Substitutions in a minibinder against a gamma carbonic anhydrase family protein

The target, from Candidatus Marinimicrobia: MIIRPYQGKTPKIHPTAWIAENAVIIGDVEIGPRVNIWYNVVIRGDLNRIVIGAETNVQDGVIIHVESEDGPCLIGKRVTVGHAAIVHGCRVGDHALIGMGATVLSWADLGAGCLIAGNALIKEREIVPARTLWAGVPAKQRGEVNDEMFSRMSEGCDHYLHLADEYQRQDS

The starting binder, 81 residues long: SEEELKQAFLDEMKQFAKEEFQKILNTPDEEERQKKVKELAEKVDAFLDLYEEKFGSDPGLNEFMFFVFEFYMALDRKRHQ

Co-folded model of the target and the binder:
């Protein structure tokens, strides 16, 4: 893994986090407990800060970046950031799922437990209410996240925690 | 009836998505798979627009999105096997 400071700010990584050997983490980045960062991920907190809450998974090829003005990237706990997603200068509430290939643009506000479908585009400054389902380019609300869907999202998060433990055990 | 038309439309959308997902699972090249995933997402969006235009927003739309979500979960698990 590449851990690189920027302008005197060094990434702060909780010792229980698991990070793949080719991830790149730069600058003002805080990584919470049991966060798992997968292969080819780039997290660049140069122009503003990035915070990733406990037990969040950041899957292969995800890019997390920021905006210089009022645009930190704040990701809550138990969030799933699907393969190749782009999360840019926005807030992501706890338990949200960002589908593979989705793009979340600056100053968007994703409410807790929301589901962003694969390849969806969340426009700048979009407000996504909690427990809503959004899809499309540009995305719009297509439904709600009911208890069954929320349970499946939670199971996915648990799966990644278990998978990270397996990878860590085999690294020796 | 309208409910019968909704169900027939939903069943057709589900069958189409299922067939396309099977093609994606059987595509060994990662770049080609990603292209097919993007194409499926675009067609799903078109179906959602047509469904909403014809029937409005209702629980059937949410059910279809959950059905599609399960395909993405299945694809993700295959990548890690």
């Amino acid at each position: 893994m590449i851990i690189r400071p920027y302008q005197g700010k060094t990434p702060k990584i909780h010792p229980t986090a698991w990070i793949a050997e080719n991830a790149v983490i730069i600058g003002d980045v805080e990584i919470g407990p049991r966060v798992n960062i997968w292969y080819n991920v780039v997290i660049r907190g140069d122009l503003n800060r990035i915070v990733i809450g406990a037990e969040t998974n950041v899957q292969d090829g995800v890019i997390i970046h920021v905006e210089s003005e009022d645009g930190p990237c704040l990701i809550g706990k138990r969030v799933t950031v699907g393969h190749a997603a782009i999360v840019h200068g926005c807030r992501v509430g706890d338990h949200a799922l960002i589908g593979m290939g989705a793009t979340v643009l600056s100053w968007a506000d994703l409410g807790a437990g929301c589901l962003i479908a694969g390849n969806a585009l969340i426009k700048e400054r979009e407000i996504v209410p909690a427990r809503t389902l959004w899809a499309g380019v540009p995305a719009k609300q297509r439904g709600e996240v009911n208890d069954e869907m929320f349970s499946r999202m939670s199971e996915g998060c648990d799966h990644y925690l278990h998978l990270a433990d397996e990878y860590q055990r085999q690294d020796s | 009836s309208e409910e019968e038309l909704k169900q027939a439309f939903l069943d057709e959308m589900k069958q189409f998505a299922k067939e396309e997902f099977q093609k994606i699972l059987n595509t060994p090249d990662e770049e080609e798979r990603q292209k097919k995933v993007k194409e499926l997402a675009e067609k799903v969006d078109a179906f959602l627009d047509l469904y909403e235009e014809k029937f409005g927003s209702d629980p059937g739309l949410n059910e279809f999105m959950f059905f599609v979500f399960e395909f993405y979960m299945a694809l993700d698990r295959k990548r890690h096997q």

The site combined target strands (Leu115, Leu133, Lys140, Arg142), loops (His83, Leu97, Met100) and a helical stretch (Met149, Arg152, Met153, Tyr160), faced by binder helices 2 and 3. No binder here was made or assayed; all structures and binding effects were computed. Substitutions below refer to the binder, and the baseline is the best design up to that point.

The first variant was K38S/D45R/E52V/R79Y. Binder Lys38 had grazed target Asn119, Asp45 had lain loosely by Arg142, Glu52 had salt-bridged Lys140 and Arg142, and Arg79 had rested on His83. At first pass, predicted binding suffered badly. No reliable pose emerged. Removing acids beside basic target residues may have hurt, but no substitution was isolated.

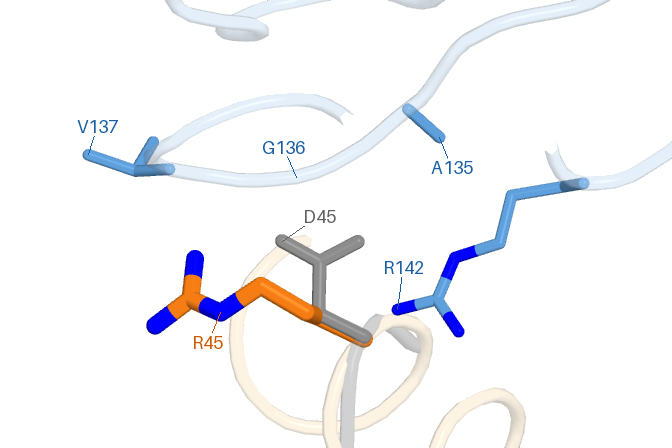
D45R overlaid on the earlier pose near target Gly136 and Arg142, with the old side chain gray, the new one orange and target residues blue. Each close-up shows one of several predicted models, with close polar atoms joined by dashes; the text counts only contacts that most of the models share.

L75Q replaced a helix 3 leucine lying against target Met100. Predicted binding went down, and the placement became uncertain. A polar amide was probably a poorer neighbor for methionine.

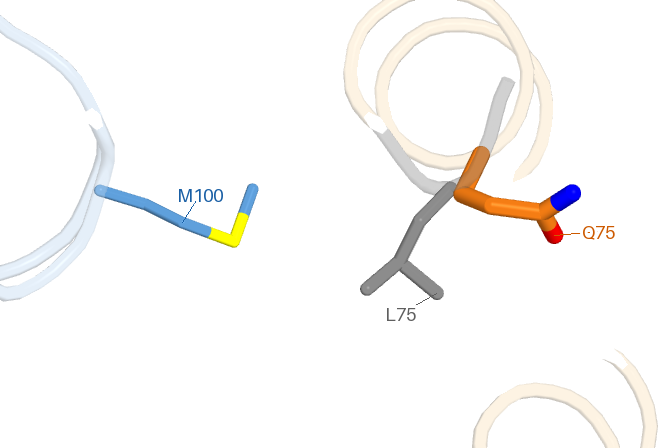
L75Q beside target Met100.

In L5E/E70L/R79H/H80Y, binder Leu5 had no lasting target contact, Glu70 had paired with Arg152, Arg79 had touched His83, and His80 had hydrogen-bonded to His83 and Tyr160. Compared with the baseline, the variant showed a large loss of predicted affinity. Without a dependable pose, the cause could not be assigned.

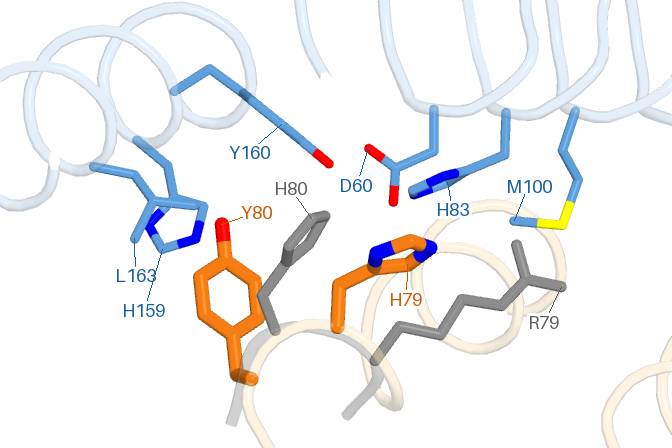
H80Y and R79H overlaid on the earlier pose near target His83 and Tyr160.

D45S/L48H/D49A/M65I altered the strand-facing surface. Binder Asp45 had brushed target Arg142, Leu48 had leaned on it, Asp49 had salt-bridged it and Lys140, and Met65 had covered Leu133. Modelled binding deteriorated sharply, leaving no credible pose. Lost charge pairing and disturbed packing were both plausible causes.

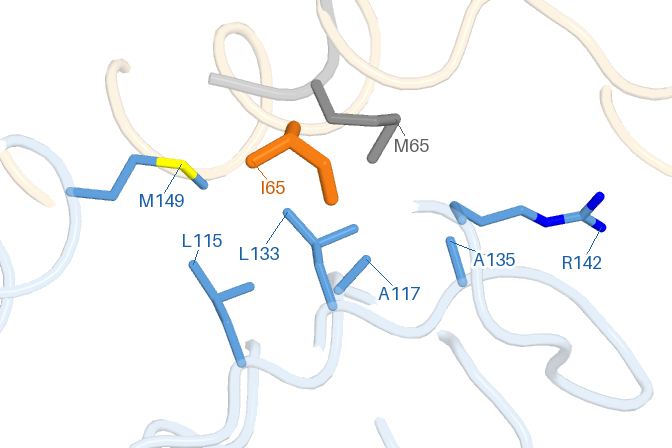
M65I near target Leu115, Leu133 and Arg142.

L61Q changed a helix 3 leucine that sat against target Arg142. In the prediction it fell far short of the baseline and found no settled pose. Leucine may have suited the arginine's hydrocarbon stem, or helped hold the binder's helices together.

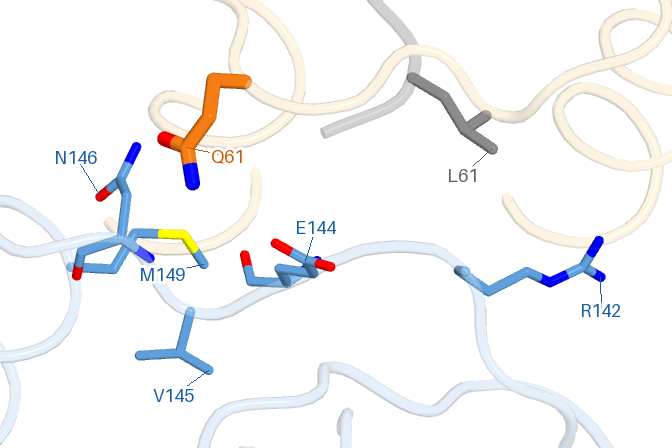
L61Q overlaid on the earlier pose near target Arg142 and Met149.

L61M/F69E/E70S/Y72M came next. Binder Leu61 had touched target Arg142, Phe69 had nestled among Leu97, Leu115 and Met153, Glu70 had paired with Arg152, and Tyr72 had lain on Met100. The set was very harmful to predicted binding, and its placement was unresolved. Putting a carboxylate into Phe69's hydrophobic patch was a likely, though unisolated, cause. The starting design remained the baseline.

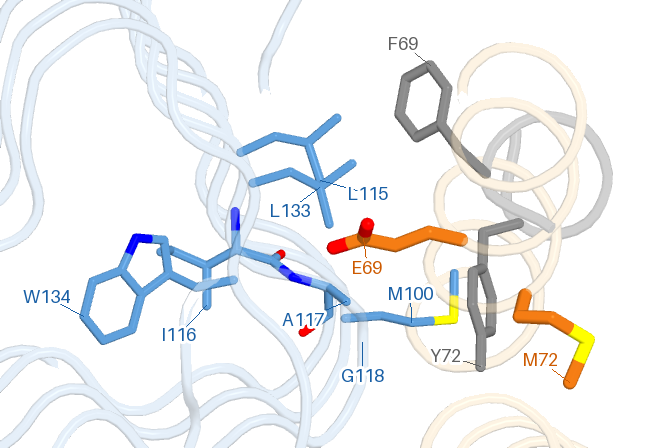
F69E and Y72M overlaid on the earlier pose near target Met100, Leu115 and Leu133.

D45H changed the helix 2 aspartate that skimmed target Ala135, Gly136, Val137 and Arg142. It appeared to help computed binding and became the baseline. His45 hydrogen-bonded to the backbones of Gly118 and Gly136 and settled against Ala135 and Gly136. Reaching this exposed backbone apparently outweighed losses elsewhere, including the bridge from binder Asp49 to target Lys140.

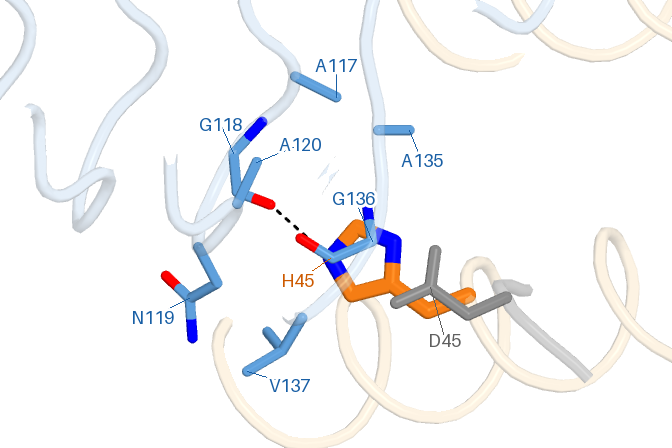
D45H near target Gly118, Ala135 and Gly136.

In V37M/S57L/P59E/Y72E, binder Val37 had hardly reached target Met100, Tyr72 had rested on it, and Ser57 and Pro59 had no steady partners. Predicted binding went up, and all four were carried forward. Met37 now lay on Met100 and Leu57 on Arg142, while Glu59 grazed Asn146 and Glu72 grazed Met100 and Gly118. The longer Met37 may have compensated for the missing tyrosine, though credit could not be divided.

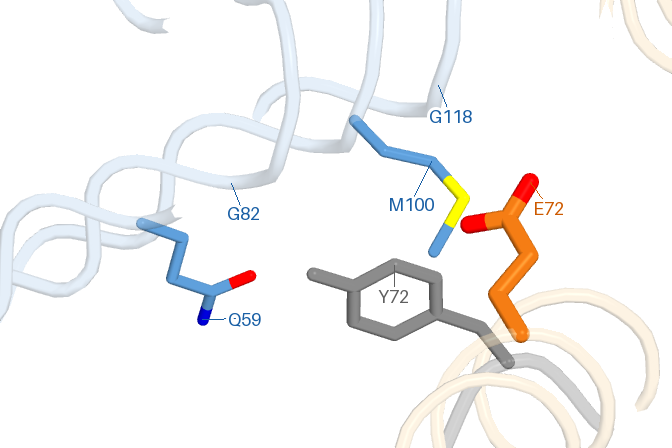
Y72E near target Met100 and Gly118.

H80Y replaced a histidine near the end of helix 3 that then hydrogen-bonded to target Tyr160 and touched Leu163. Against the baseline, predicted affinity was essentially unchanged. Tyr80 instead bonded to Asp60 and lay against His83, seemingly an even trade. It was not kept.

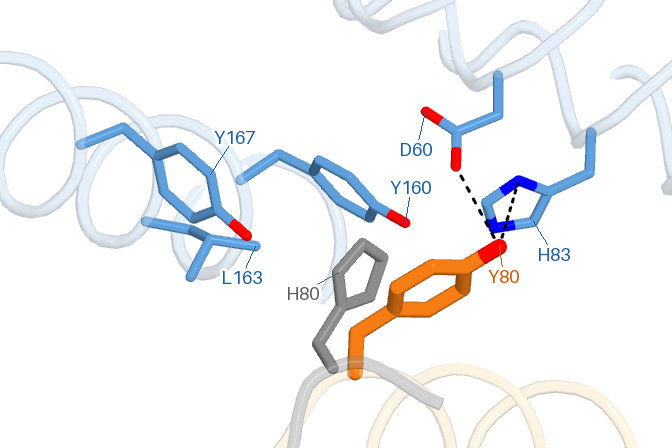
H80Y near target Asp60, His83 and Tyr160.

E70P changed the helix 3 glutamate that salt-bridged target Arg152. Modelled binding deteriorated greatly. The binder shifted, bringing Pro70 onto Gly99 and Met100 and pulling Phe69 off Leu97 and Leu115. Proline lacks the backbone hydrogen that a helix uses for bonding, so distortion was a likely cause.

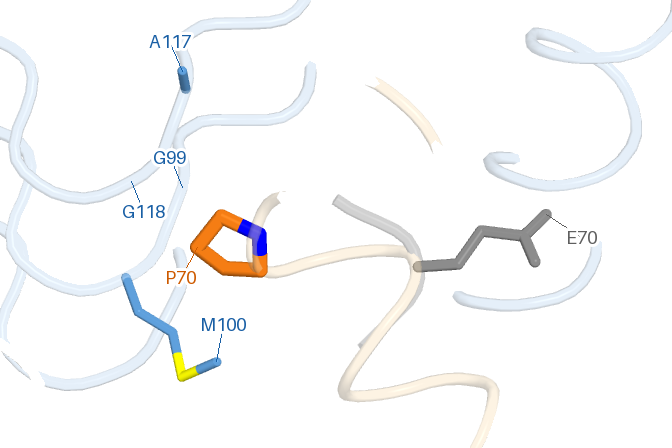
E70P near target Gly99 and Met100, with the old binder laid onto the new pose.

In T27I/E52V/E70L/H80Y, binder Thr27 had no regular target contact, Glu52 had bridged Lys140 and Arg142, Glu70 had bridged Arg152, and His80 had bonded to Tyr160. The variant outperformed the baseline in predicted binding and replaced it. Leu70 lay along Arg152, Tyr80 met His83 and Met100, and Phe69 gained Met149. Val52 only brushed Arg142, and Ile27 had no steady partner. Added nonpolar packing may have paid for the lost salt bridges. Three of these substitutions had appeared in poorly scoring combinations, so those results had not condemned them individually.

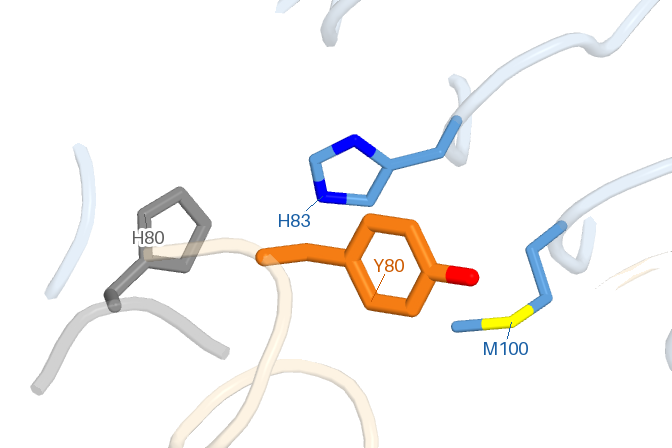
H80Y near target His83 and Met100, with the old binder laid onto the new pose.

D49Y replaced a helix 2 aspartate paired with target Arg142. This was severely harmful to predicted binding, and no trustworthy pose remained. A bulky neutral ring presumably could not stand in for the charge, consistent with the earlier variant containing D49A.

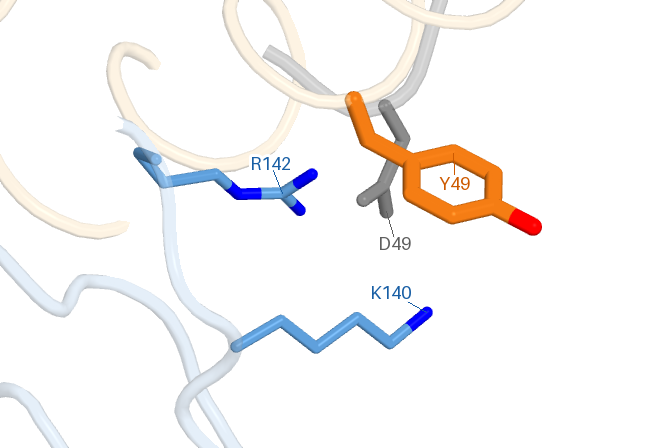
D49Y overlaid on the earlier pose near target Lys140 and Arg142.

L75D revisited the leucine that, in this baseline, lay against target Met100. It appeared to hurt computed binding greatly. Asp75 scarcely reached Met100, although binder Tyr80 gained a hydrogen bond to Asp60. Together with L75Q, this suggested a preference for a nonpolar side chain.

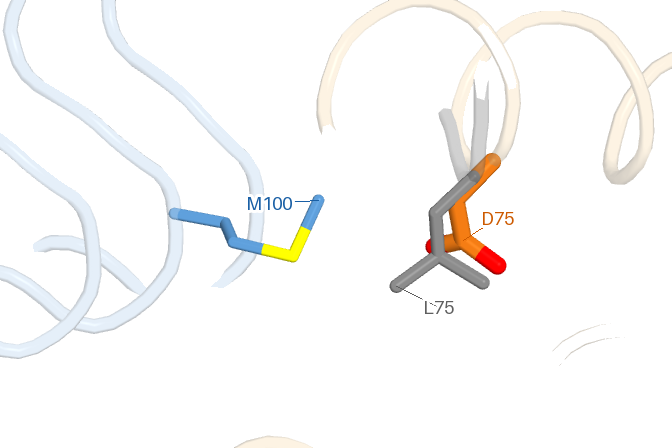
L75D beside target Met100.

H45D restored the original residue where histidine now simply rested on target Gly136. Predicted binding rose, and this became the baseline. Asp45 kept the Gly136 contact and salt-bridged Arg142, while binder Asp49 regained Lys140 and Met65 reached Arg142. The reversal probably reflected context: histidine's backbone bonds had already gone, and with Glu52 removed, another acid may have been worth more.

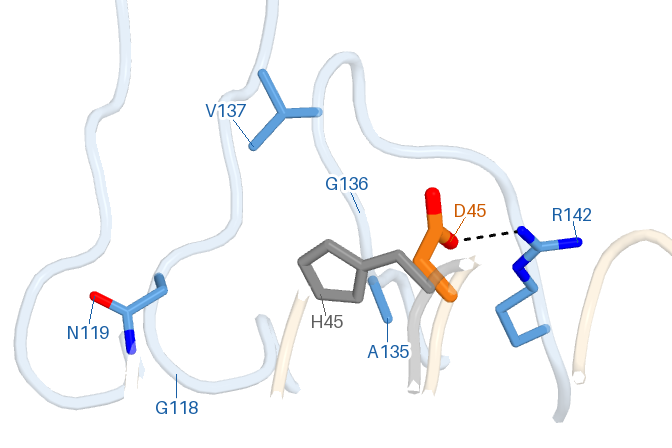
H45D near target Gly136 and Arg142.

K14R changed a helix 1 lysine with no steady target contact. Compared with the baseline, the variant lost predicted affinity and was dropped. Arg14 also had no lasting partner, and binder Leu75 gained contact with Met100, so the contacts did not explain the result.

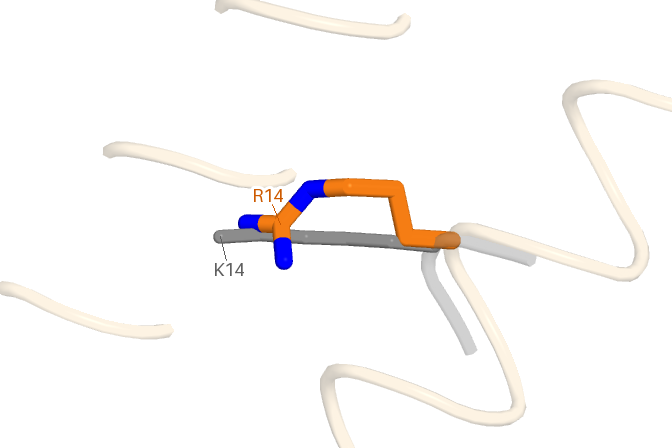
K14R, with no target residue close enough to be drawn.

F66L replaced a helix 3 phenylalanine lying against target Glu148, Met149 and Arg152. Modelled binding deteriorated markedly. Leu66 kept the first two contacts but missed Arg152. Farther along, binder Tyr80 traded Met100 for Asp60, and Gln81 lost His159 and Tyr160. The broad ring may have braced the whole helix in a way leucine could not.

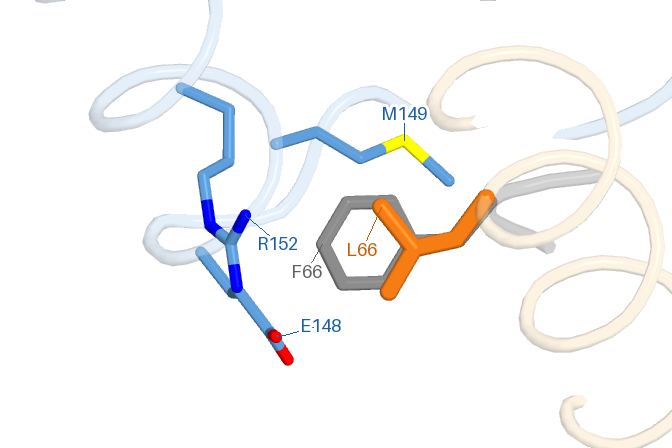
F66L near target Glu148, Met149 and Arg152.

The best design was the H45D variant, which differed from the start by T27I/V37M/E52V/S57L/P59E/E70L/Y72E/H80Y. Its predicted binding was far better, and its interface was modelled with confidence.

Its sequence: SEEELKQAFLDEMKQFAKEEFQKILNIPDEEERQKKMKELAEKVDAFLDLYVEKFGLDEGLNEFMFFVFLFEMALDRKRYQ

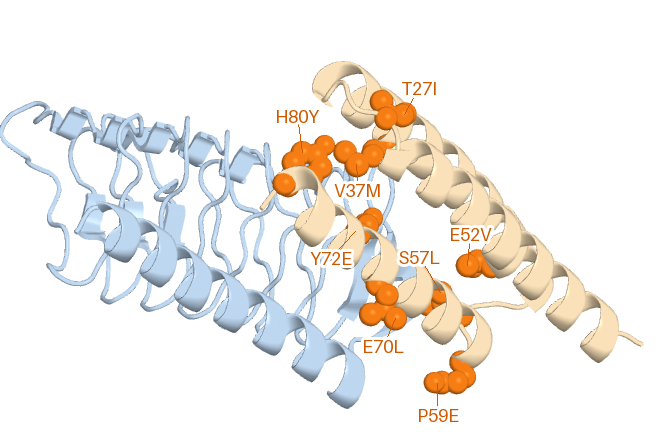
The final complex, with the target pale blue, the binder pale orange and side chains that differ from the start as orange spheres.

The predictions favored a binder that met target Lys140 and Arg142 with acids, especially Asp49 and, in the final context, Asp45, while Leu48, Leu57 and Met65 packed against Arg142. On helix 3 they favored an aromatic ring at 66 against Met149 and Arg152, and retained Phe69 among Leu97, Leu115, Met149 and Met153. Leucine was preferred to the polar replacements tried at 61 and 75, although neither leucine was a main contact in the final model. Hydrogen bonds not tested singly completed the interface: binder Asn62 and Glu72 to the target backbone at Glu144 and Gly118, Asp76 to His83 and Tyr160, and Gln81 to His159. Position 80 accepted histidine or tyrosine, and the salt bridges from 52 and 70 proved dispensable in one combination. The predictions argued against losing the charge at 49, shrinking Phe66, making 61 or 75 polar, and putting proline in the middle of helix 3.